# Mutating a nanobody against a bacterial DUF4180 protein

The target is a bacterial DUF4180 domain-containing protein.

Target sequence: MPDIVMELHGMPVLVCAAEGPKLADEAAALDLIGEAMYAGAQWVSVPVERVAEDFFLLRTGLAGEIAQKFVNYRLCLTIVGDISHHVASSTALRDFVFETNRGRQLWFVTTPDEFAERLRPRTSGPTSQPRPEAGASADSGA

Starting nanobody, numbered sequentially rather than by an antibody scheme: DVQLQASGGGSVQAGGSLRLSCVASQNLSRFFLMGWYRQVPGSQRERVALIFLDAIEYAGSVEGRFTISRDNAKNSIYLQMNNLKPEDSAVYYCRAIGSGSYWGQGTQVTVSS

Co-folded model of the target and the binder:
């Protein structure tokens, strides 16, 4: 099943299929970024089955390498699926996920519906901006 | 083990400026997230400014007045605070997250009207 582009709340999203090359290194990240750019997407949604296990081991540096590429190309990344096993085994990963989920660059959500809900434009605060680069901090409290 | 040493707090009149510094005991390239948080007694800790790799985010209450930056050669991150208001009074903490999650000791900022 191929990756597809969907529009979620006016936001073009590259929705990656569960099958396909794993997001396992910088080259794989650049391939997804290239696909997203050709499709005009601003977000890339990757199911957890397509993410290399080393991504969740922060000491490998893989999460940083991959996330850095998305930041450099002004694209936002969301990992969709159950990562509770990884979070339970690493306090650093738990804190990392908590902080990135409060930002606008990298999200970890359990389901596609949760992702869509997070993309919903907010009416609180002074701005209702698209989430990819700005405006995501309207709910910066705990 | 990583140590973060925050400094630069103090007392200042409203409208004044302060610059906070946080020195890490390791190269900043080892961290994915670095930032400044603040807390007043009886309140939860508030995120003020964050560097996520090369992306920067600010709390709405400080945007346009505060600037976070880093100097990799000095293993330091900074918070330049301009046009300070009494509501900016708090203990400020730096934080870094990489293979572990680390907090600095707080530095007190007091803004008098």
């Amino acid at each position: 099943m191929p990756d597809i582009v969907m529009e979620l709340h006016g936001m073009p999203v590259l929705v990656c299929a569960a099958e396909g090359p794993k997001l396992a290194d910088e080259a794989a990240a650049l391939d997804l970024i290239g696909e997203a750019m050709y499709a005009g997407a601003q977000w890339v949604s990757v199911p957890v089955e397509r993410v290399a296990e080393d991504f969740f081991l922060l000491r490998t540096g893989l999460a940083g390498e991959i996330a850095q590429k998305f930041v450099n190309y002004r694209l936002c990344l969301t990992i969709v699926g159950d990562i509770s096993h990884h979070v339970a085994s690493s306090t650093a990963l738990r804190d990392f996920v908590f902080e990135t989920n409060r930002g606008r660059q990298l999200w970890f959500v359990t389901t596609p519906d949760e992702f869509a809900e997070r993309l919903r434009p907010r009416t609180s605060g002074p701005t209702s901006q698209p989430r990819p680069e700005a405006g995501a901090s309207a709910d910066s409290g705990a | 083990d990583v140590q973060l040493q925050a400094s630069g707090g103090g007392s200042v009149q409203a409208g004044g400026s302060l610059r906070l510094s946080c020195v890490a005991s390791q190269n900043l390239s080892r961290f994915f997230l670095m930032g400044w948080y603040r807390q007043v007694p009886g309140s939860q800790r508030e995120r003020v400014a964050l560097i996520f790799l090369d992306a920067i985010e600010y709390a709405g209450s400080v945007e346009g007045r505060f600037t976070i930056s880093r100097d990799n050669a000095k293993n330091s991150i900074y918070l330049q605070m301009n046009n300070l208001k009494p509501e900016d009074s708090a203990v400020y903490y730096c934080r870094a997250i990489g293979s572990g999650s680390y907090w600095g000791q707080g530095t007190q900022v007091t803004v008098s009207s």

Every structure and binding outcome here is a prediction, with no affinity measurement behind it.

## 1. F32Y, D54E, G100S

This variant is predicted to bind more weakly than the starting design, our first reference. In CDR1, Y32 keeps most of the phenylalanine's packing and adds hydrogen bonds to the backbone of target L58 and G61. In CDR2, the longer E54 rests against target Q68 but loses the aspartate's hydrogen bond, which may be the cost. Binder position 100 only grazes target A92 either way.

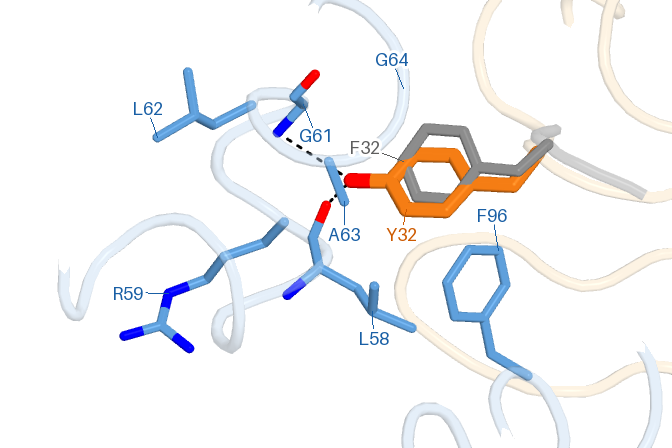
F32Y beside target L58, G61 and F96, with the old side chain gray, the new one orange and target residues blue. Only one of the repeated predictions is pictured each time, with dashes for its possible hydrogen bonds; the discussion ignores those that don't recur across predictions.

## 2. L33D, G98V, S101R

These mutations are expected to reduce affinity sharply. The variant cannot be placed reliably, so we have only the old contacts to go on. Binder L33 lies against target F96 and E99, where an aspartate would plausibly lose hydrophobic contact and meet a like charge. S101R also replaces a small hydrogen-bond partner of target D95, while G98V adds bulk to CDR3.

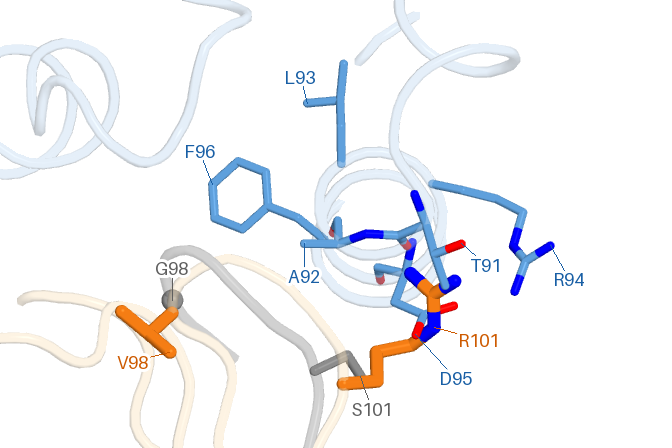
S101R and G98V laid onto the reference pose, near target A92, D95 and F96.

## 3. R95M, I97R

Predicted binding is much weaker, and no dependable arrangement of the complex emerges. In the reference, binder R95 forms salt bridges with target D95 and E99, while binder I97 sits against D95 and F96 on that same target helix. Methionine cannot make those bridges, and an arginine two positions along apparently does not substitute.

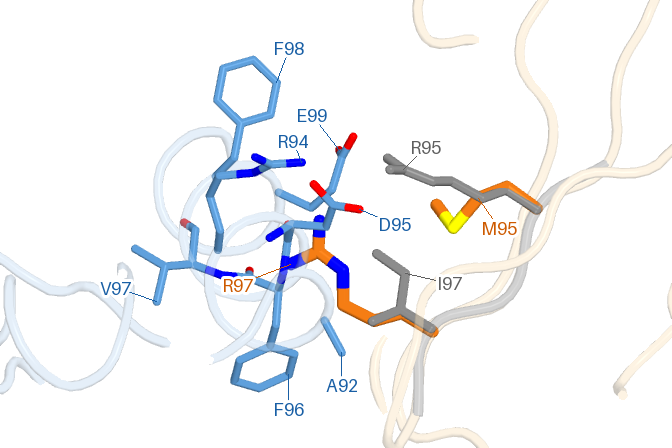
I97R and R95M laid onto the reference pose, facing target D95, F96 and E99.

## 4. L33F, Y58H, G100K

The variant is predicted to bind far more weakly. Binder F33 still touches target E99 but loses F96, suggesting that the ring fits less well than leucine. Binder position 58 has no consistent contact before or after, and K100 only brushes target A92. The lost packing is the visible change, though it may not explain so large a drop.

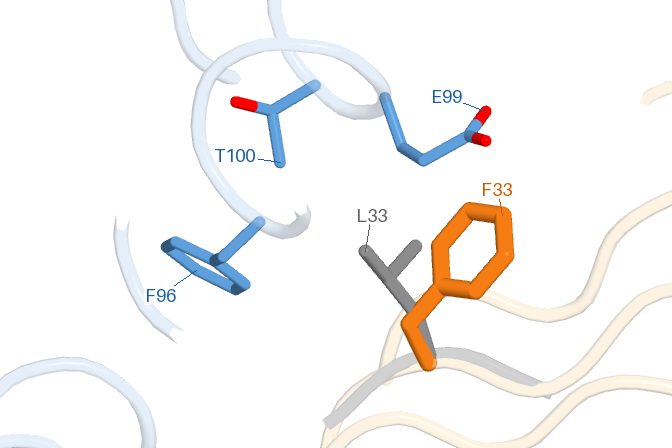
L33F beside target F96, E99 and T100.

## 5. L53N, S99L

A large reduction in affinity is expected from this pair. Binder N53 gains a hydrogen bond to the backbone of target G64 and stays against Q68, but gives up the leucine's contact with A67. Binder L99 meets target R59 as the serine did. Possibly the new bond does not repay the cost of taking a polar amide out of water.

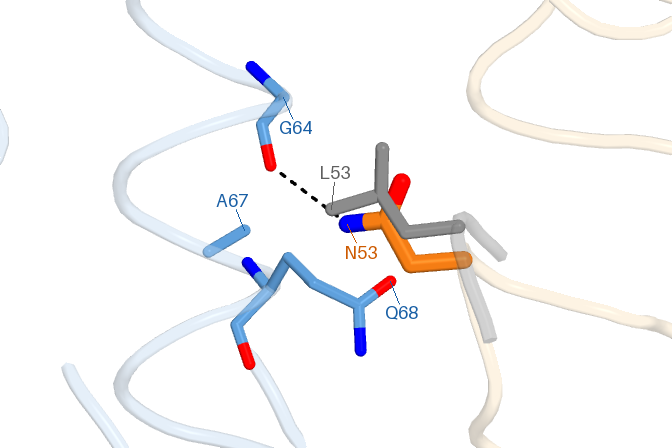
L53N against target G64, A67 and Q68.

## 6. L53F, R95T

Together these are predicted to make binding much weaker. Binder F53 keeps target A67 and Q68 and adds G64, but the neighbouring binder D54 loses its hydrogen bond to Q68. The short, neutral T95 has no lasting contact with the target. I suspect the missing salt bridges to target D95 and E99, although their loss is not isolated here.

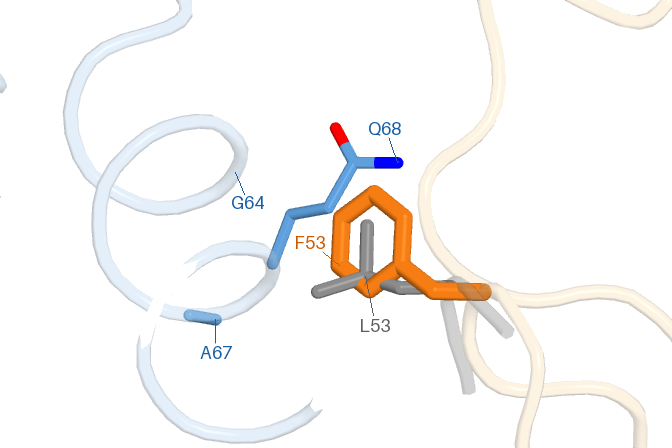
L53F against target G64, A67 and Q68.

## 7. A55E, G98K

This combination is expected to reduce affinity greatly. Binder E55 keeps its contact with target Q105 and gains a bond to the R104 backbone, while binder K98 only skims the surface. However, binder E57 loses its own bond to that backbone, and framework R47 loses its bonds to the backbone of target E99 and R102. One new interaction seems to come at the expense of an existing network.

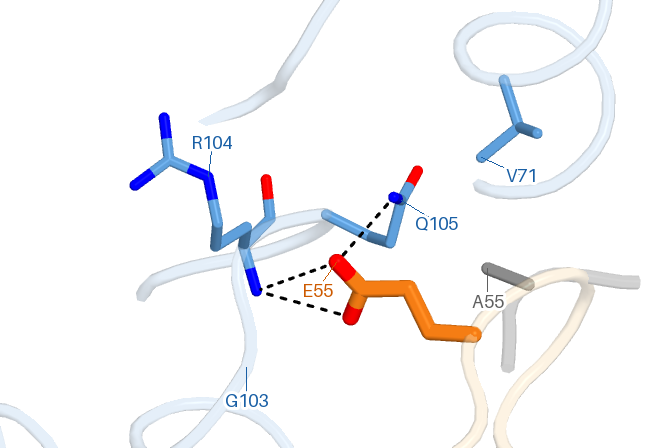
A55E beside target G103, R104 and Q105.

## 8. F52L, A55D

Here the nanobody is predicted to bind much more weakly. Its F52 spans target A67, F96, T100, Q105 and L106, whereas L52 reaches only T100. Binder D55 scarcely meets target Q105, binder R47 loses its backbone bonds, and binder L53 leaves target Q68. CDR2 packing thins with nothing gained in return, which probably accounts for the drop.

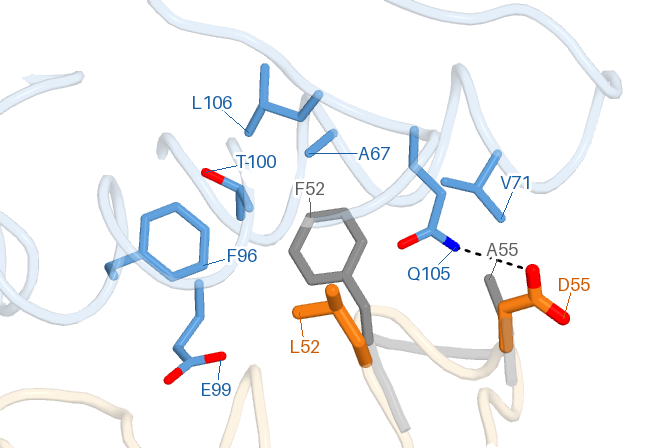
F52L and A55D among target A67, F96, T100, Q105 and L106.

## 9. D54E, A55D, E57Y

Expected affinity falls steeply with these CDR2 mutations. The new binding geometry is uncertain, but each replaced residue has a role in the reference: D54 bonds to target Q68, A55 rests on target Q105, and E57 bonds to the backbone of target R104. Changing them together may undo the fit along this polar stretch.

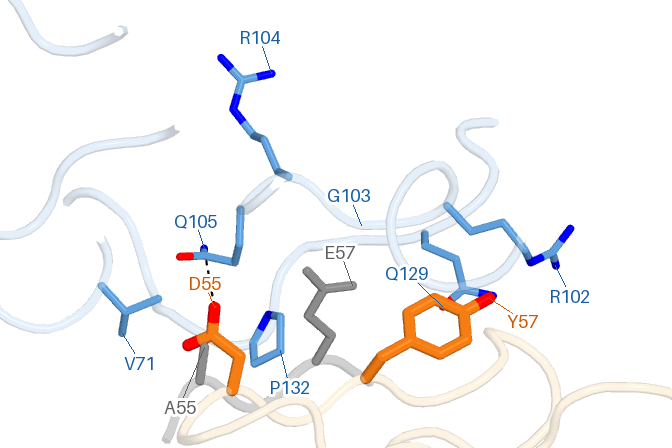
E57Y and A55D with target G103, R104 and Q105.

## 10. F32G, L53Y, S101P

Far weaker binding is predicted, with no trustworthy placement on the target. Glycine removes the ring that lies against target L58, G61, G64 and F96. Proline removes the hydroxyl available to target D95 and constrains the CDR3 backbone, while tyrosine needs more room beside target A67 and Q68. Any of these could contribute.

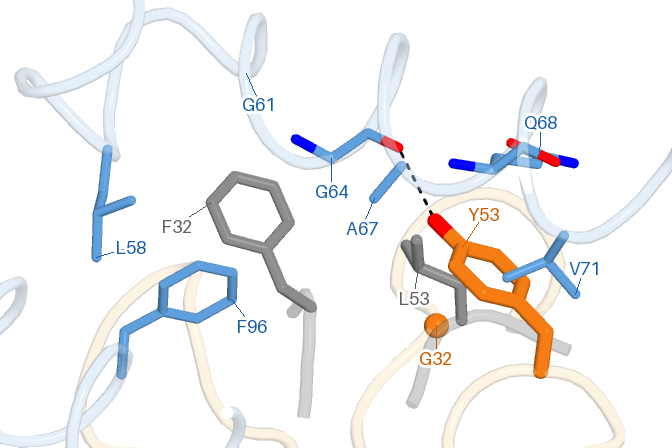
L53Y and F32G with target L58, G64, A67, Q68 and F96.

## 11. F32Y, F52L

This variant is predicted to bind more tightly and becomes the reference. Binder Y32 hydrogen-bonds to the backbone of target L58 and G61 while contacting L58, A63 and F96. Binder L52 again reaches only target T100, and binder R47 again loses its backbone bonds. This time, though, binder L53 picks up target F96 and L106 as it leaves Q68, perhaps filling the space the ring vacates.

Both mutations appear earlier in variants with weaker predicted binding, so a combination's result is no verdict on each member.

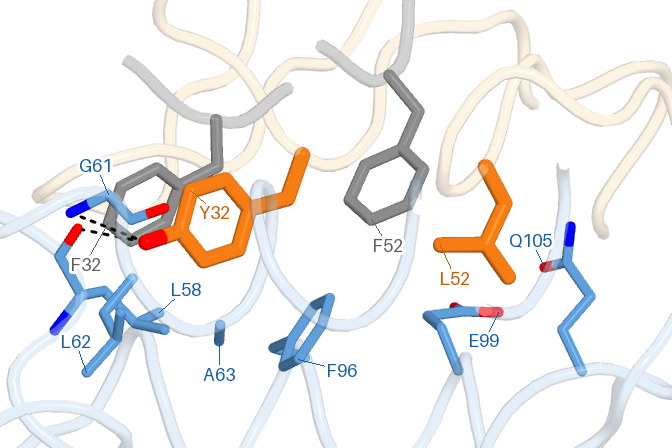
F32Y and F52L near target L58, G61, A63, F96 and Q105.

## 12. R30K, L52F, D54T

These mutations are expected to enhance affinity, and all are carried forward with Y32 in the new reference. The pose shifts, and the restored F52 regains its broad contact with target A67, F96, T100, Q105 and L106. Binder L53 releases target F96 and L106, binder L33 regains F96, and binder R47 recovers its backbone bonds.

Binder T54 both packs against and hydrogen-bonds to target Q68, which D54 hardly reaches in variant 11. Threonine's hydroxyl and methyl plausibly suit that double role. Binder position 30 makes no regular contact with either side chain, and no single mutation can take the credit.

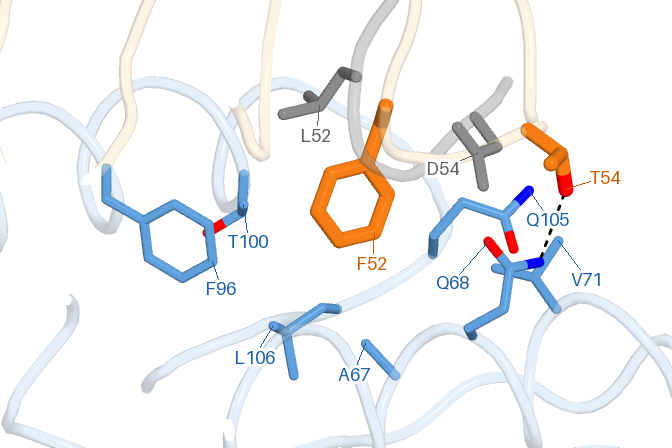
L52F and D54T among target A67, Q68, F96, T100, Q105 and L106.

## 13. F52N, S101Y

Against the new reference, this pair is predicted to bind far more weakly, and its position on the target is unresolved. Asparagine is probably a poor replacement for a ring surrounded by target A67, F96 and L106. Tyrosine keeps a hydroxyl at binder position 101, but may hold it too far out to reproduce the serine's bond to target D95.

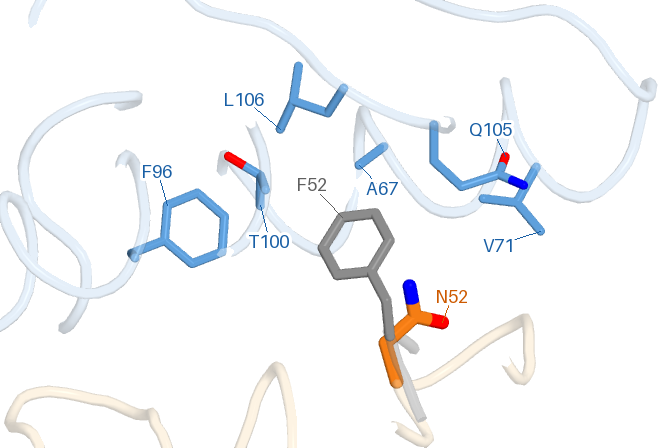
F52N laid onto the reference pose, among target A67, F96, T100 and L106.

## 14. Y32T, I97R

The expected effect is a severe reduction in affinity. No reliable complex is available to inspect, but both original side chains touch target F96. Threonine is probably too short to reproduce the tyrosine's packing and backbone bonds, and arginine puts a charge where isoleucine offers a compact hydrophobic surface.

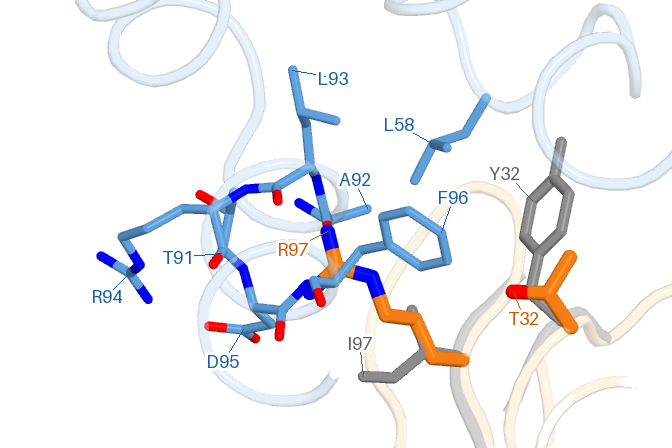
Y32T and I97R laid onto the reference pose, near target L58, D95 and F96.

## 15. Y32F, L53V

Predicted affinity is essentially unchanged, so the reference stays. In a shifted pose, binder F32 loses the backbone bonds but still contacts target L58, G61, G64 and F96. Binder V53 keeps target A67 and Q68, exchanging G64 for V71. Unless valine is compensating for the loss, the ring at position 32 seems to matter more than its hydroxyl.

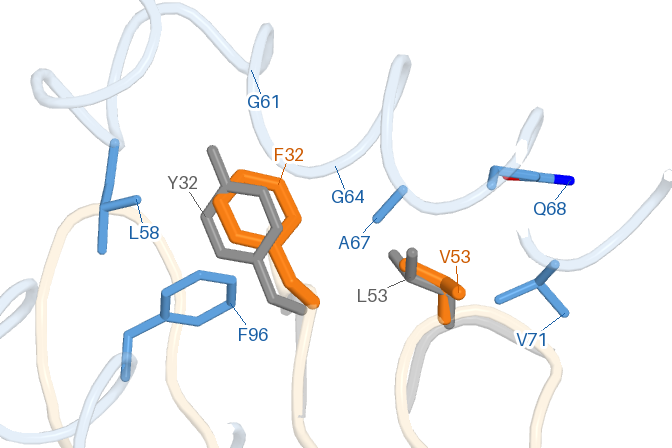
Y32F and L53V beside target L58, G61, A67, Q68, V71 and F96.

## 16. L53S, E57Y

With these mutations the nanobody is predicted to bind much more weakly. The pose moves, and binder S53 touches target Q68 and V71 but no longer G64 or A67. Binder Y57 finds no stable partner, forfeiting the glutamate's contacts with target G103 and R104. The disruption appears to spread, since binder T54 leaves target Q68 and framework Y37 stops packing against target E99.

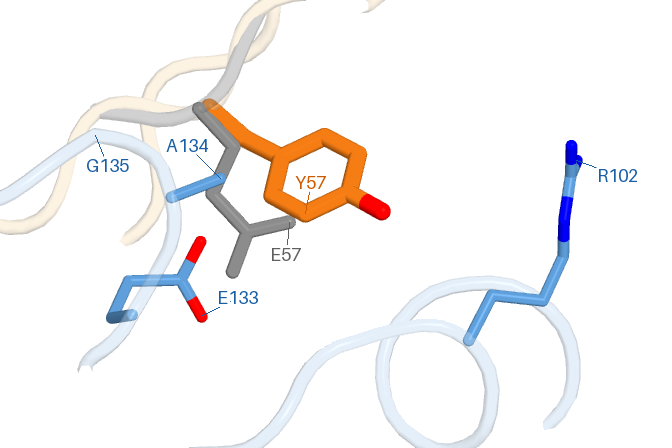
E57Y with the old binder laid onto the new pose, near target R102, E133, A134 and G135.

## 17. T54L, I97F

This pair is expected to reduce affinity substantially, and the model settles on no convincing pose. Leucine cannot make the threonine's side-chain hydrogen bond to target Q68. Phenylalanine keeps binder position 97 hydrophobic but may be too bulky against target D95 and F96.

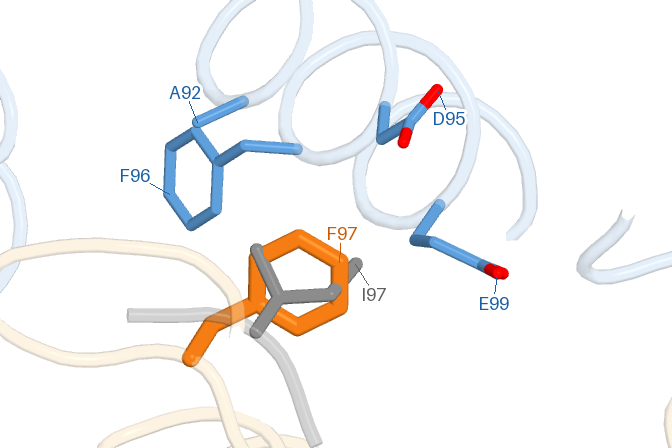
I97F with target A92, D95, F96 and E99.

## 18. E57Y, G98I, S101N

Much weaker binding is predicted for this variant. Binder N101 preserves the bond to target D95 and adds contact with A92, while binder I98 merely grazes target L58. Binder Y57 again lacks a consistent partner. As the pose shifts, binder F52 gains target E99, but binder L33 loses target F96, and framework Y37 and R47 lose their packing and backbone bond, respectively, to E99. The resemblance to variant 16 points to E57Y without isolating it.

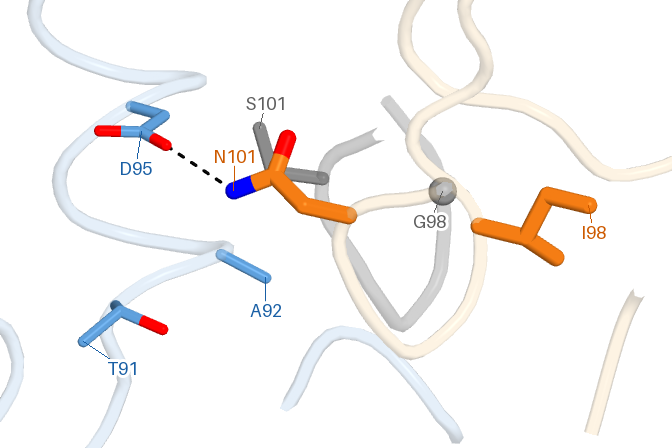
S101N and G98I near target T91, A92 and D95.

## The final design

The best design is variant 12. It differs from the start by R30K, F32Y and D54T, is predicted to bind more tightly, and has a confidently modelled interface.

Final sequence: DVQLQASGGGSVQAGGSLRLSCVASQNLSKFYLMGWYRQVPGSQRERVALIFLTAIEYAGSVEGRFTISRDNAKNSIYLQMNNLKPEDSAVYYCRAIGSGSYWGQGTQVTVSS

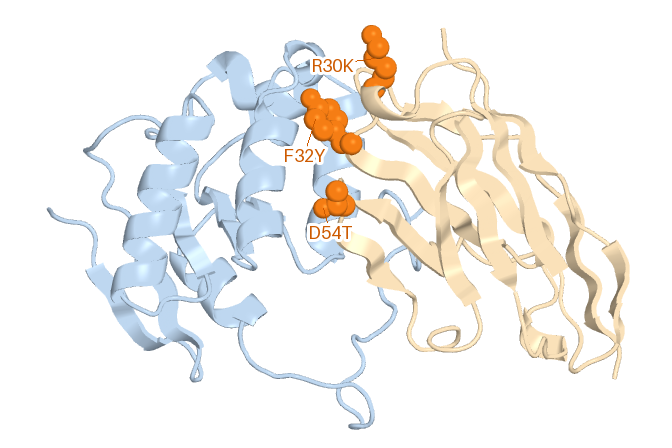
The whole final complex, with the target pale blue, the binder pale orange and the side chains of R30K, F32Y and D54T as orange spheres.

## What this target wants

The predictions favor hydrophobic packing around target F96, supplied by an aromatic ring at binder position 32 together with L33, F52 and I97. Tyrosine at 32 adds backbone bonds, though phenylalanine serves about as well alongside V53. Phenylalanine at 52 makes broader contact than leucine, which is tolerated alongside Y32. Binder position 53 suits an aliphatic leucine or valine against target A67.

Around that core, the favored polar contacts are specific. Binder R95 pairs with target D95 and E99, framework Y37 and R47 also engage E99, and binder S101 bonds to D95. In CDR2, the predictions favor a short hydrogen-bonding residue such as threonine at 54 for target Q68, alanine at 55 beside target Q105, and glutamate at 57 for the backbone of target R104.

They argue against removing the binder's ring at 32 or its charge at 95, putting small polar residues at 33, 52 or 53, or placing acids at 55, tyrosine at 57 or larger residues at 97 and 98. Because every variant changes several positions, each of these preferences is inferred from combinations.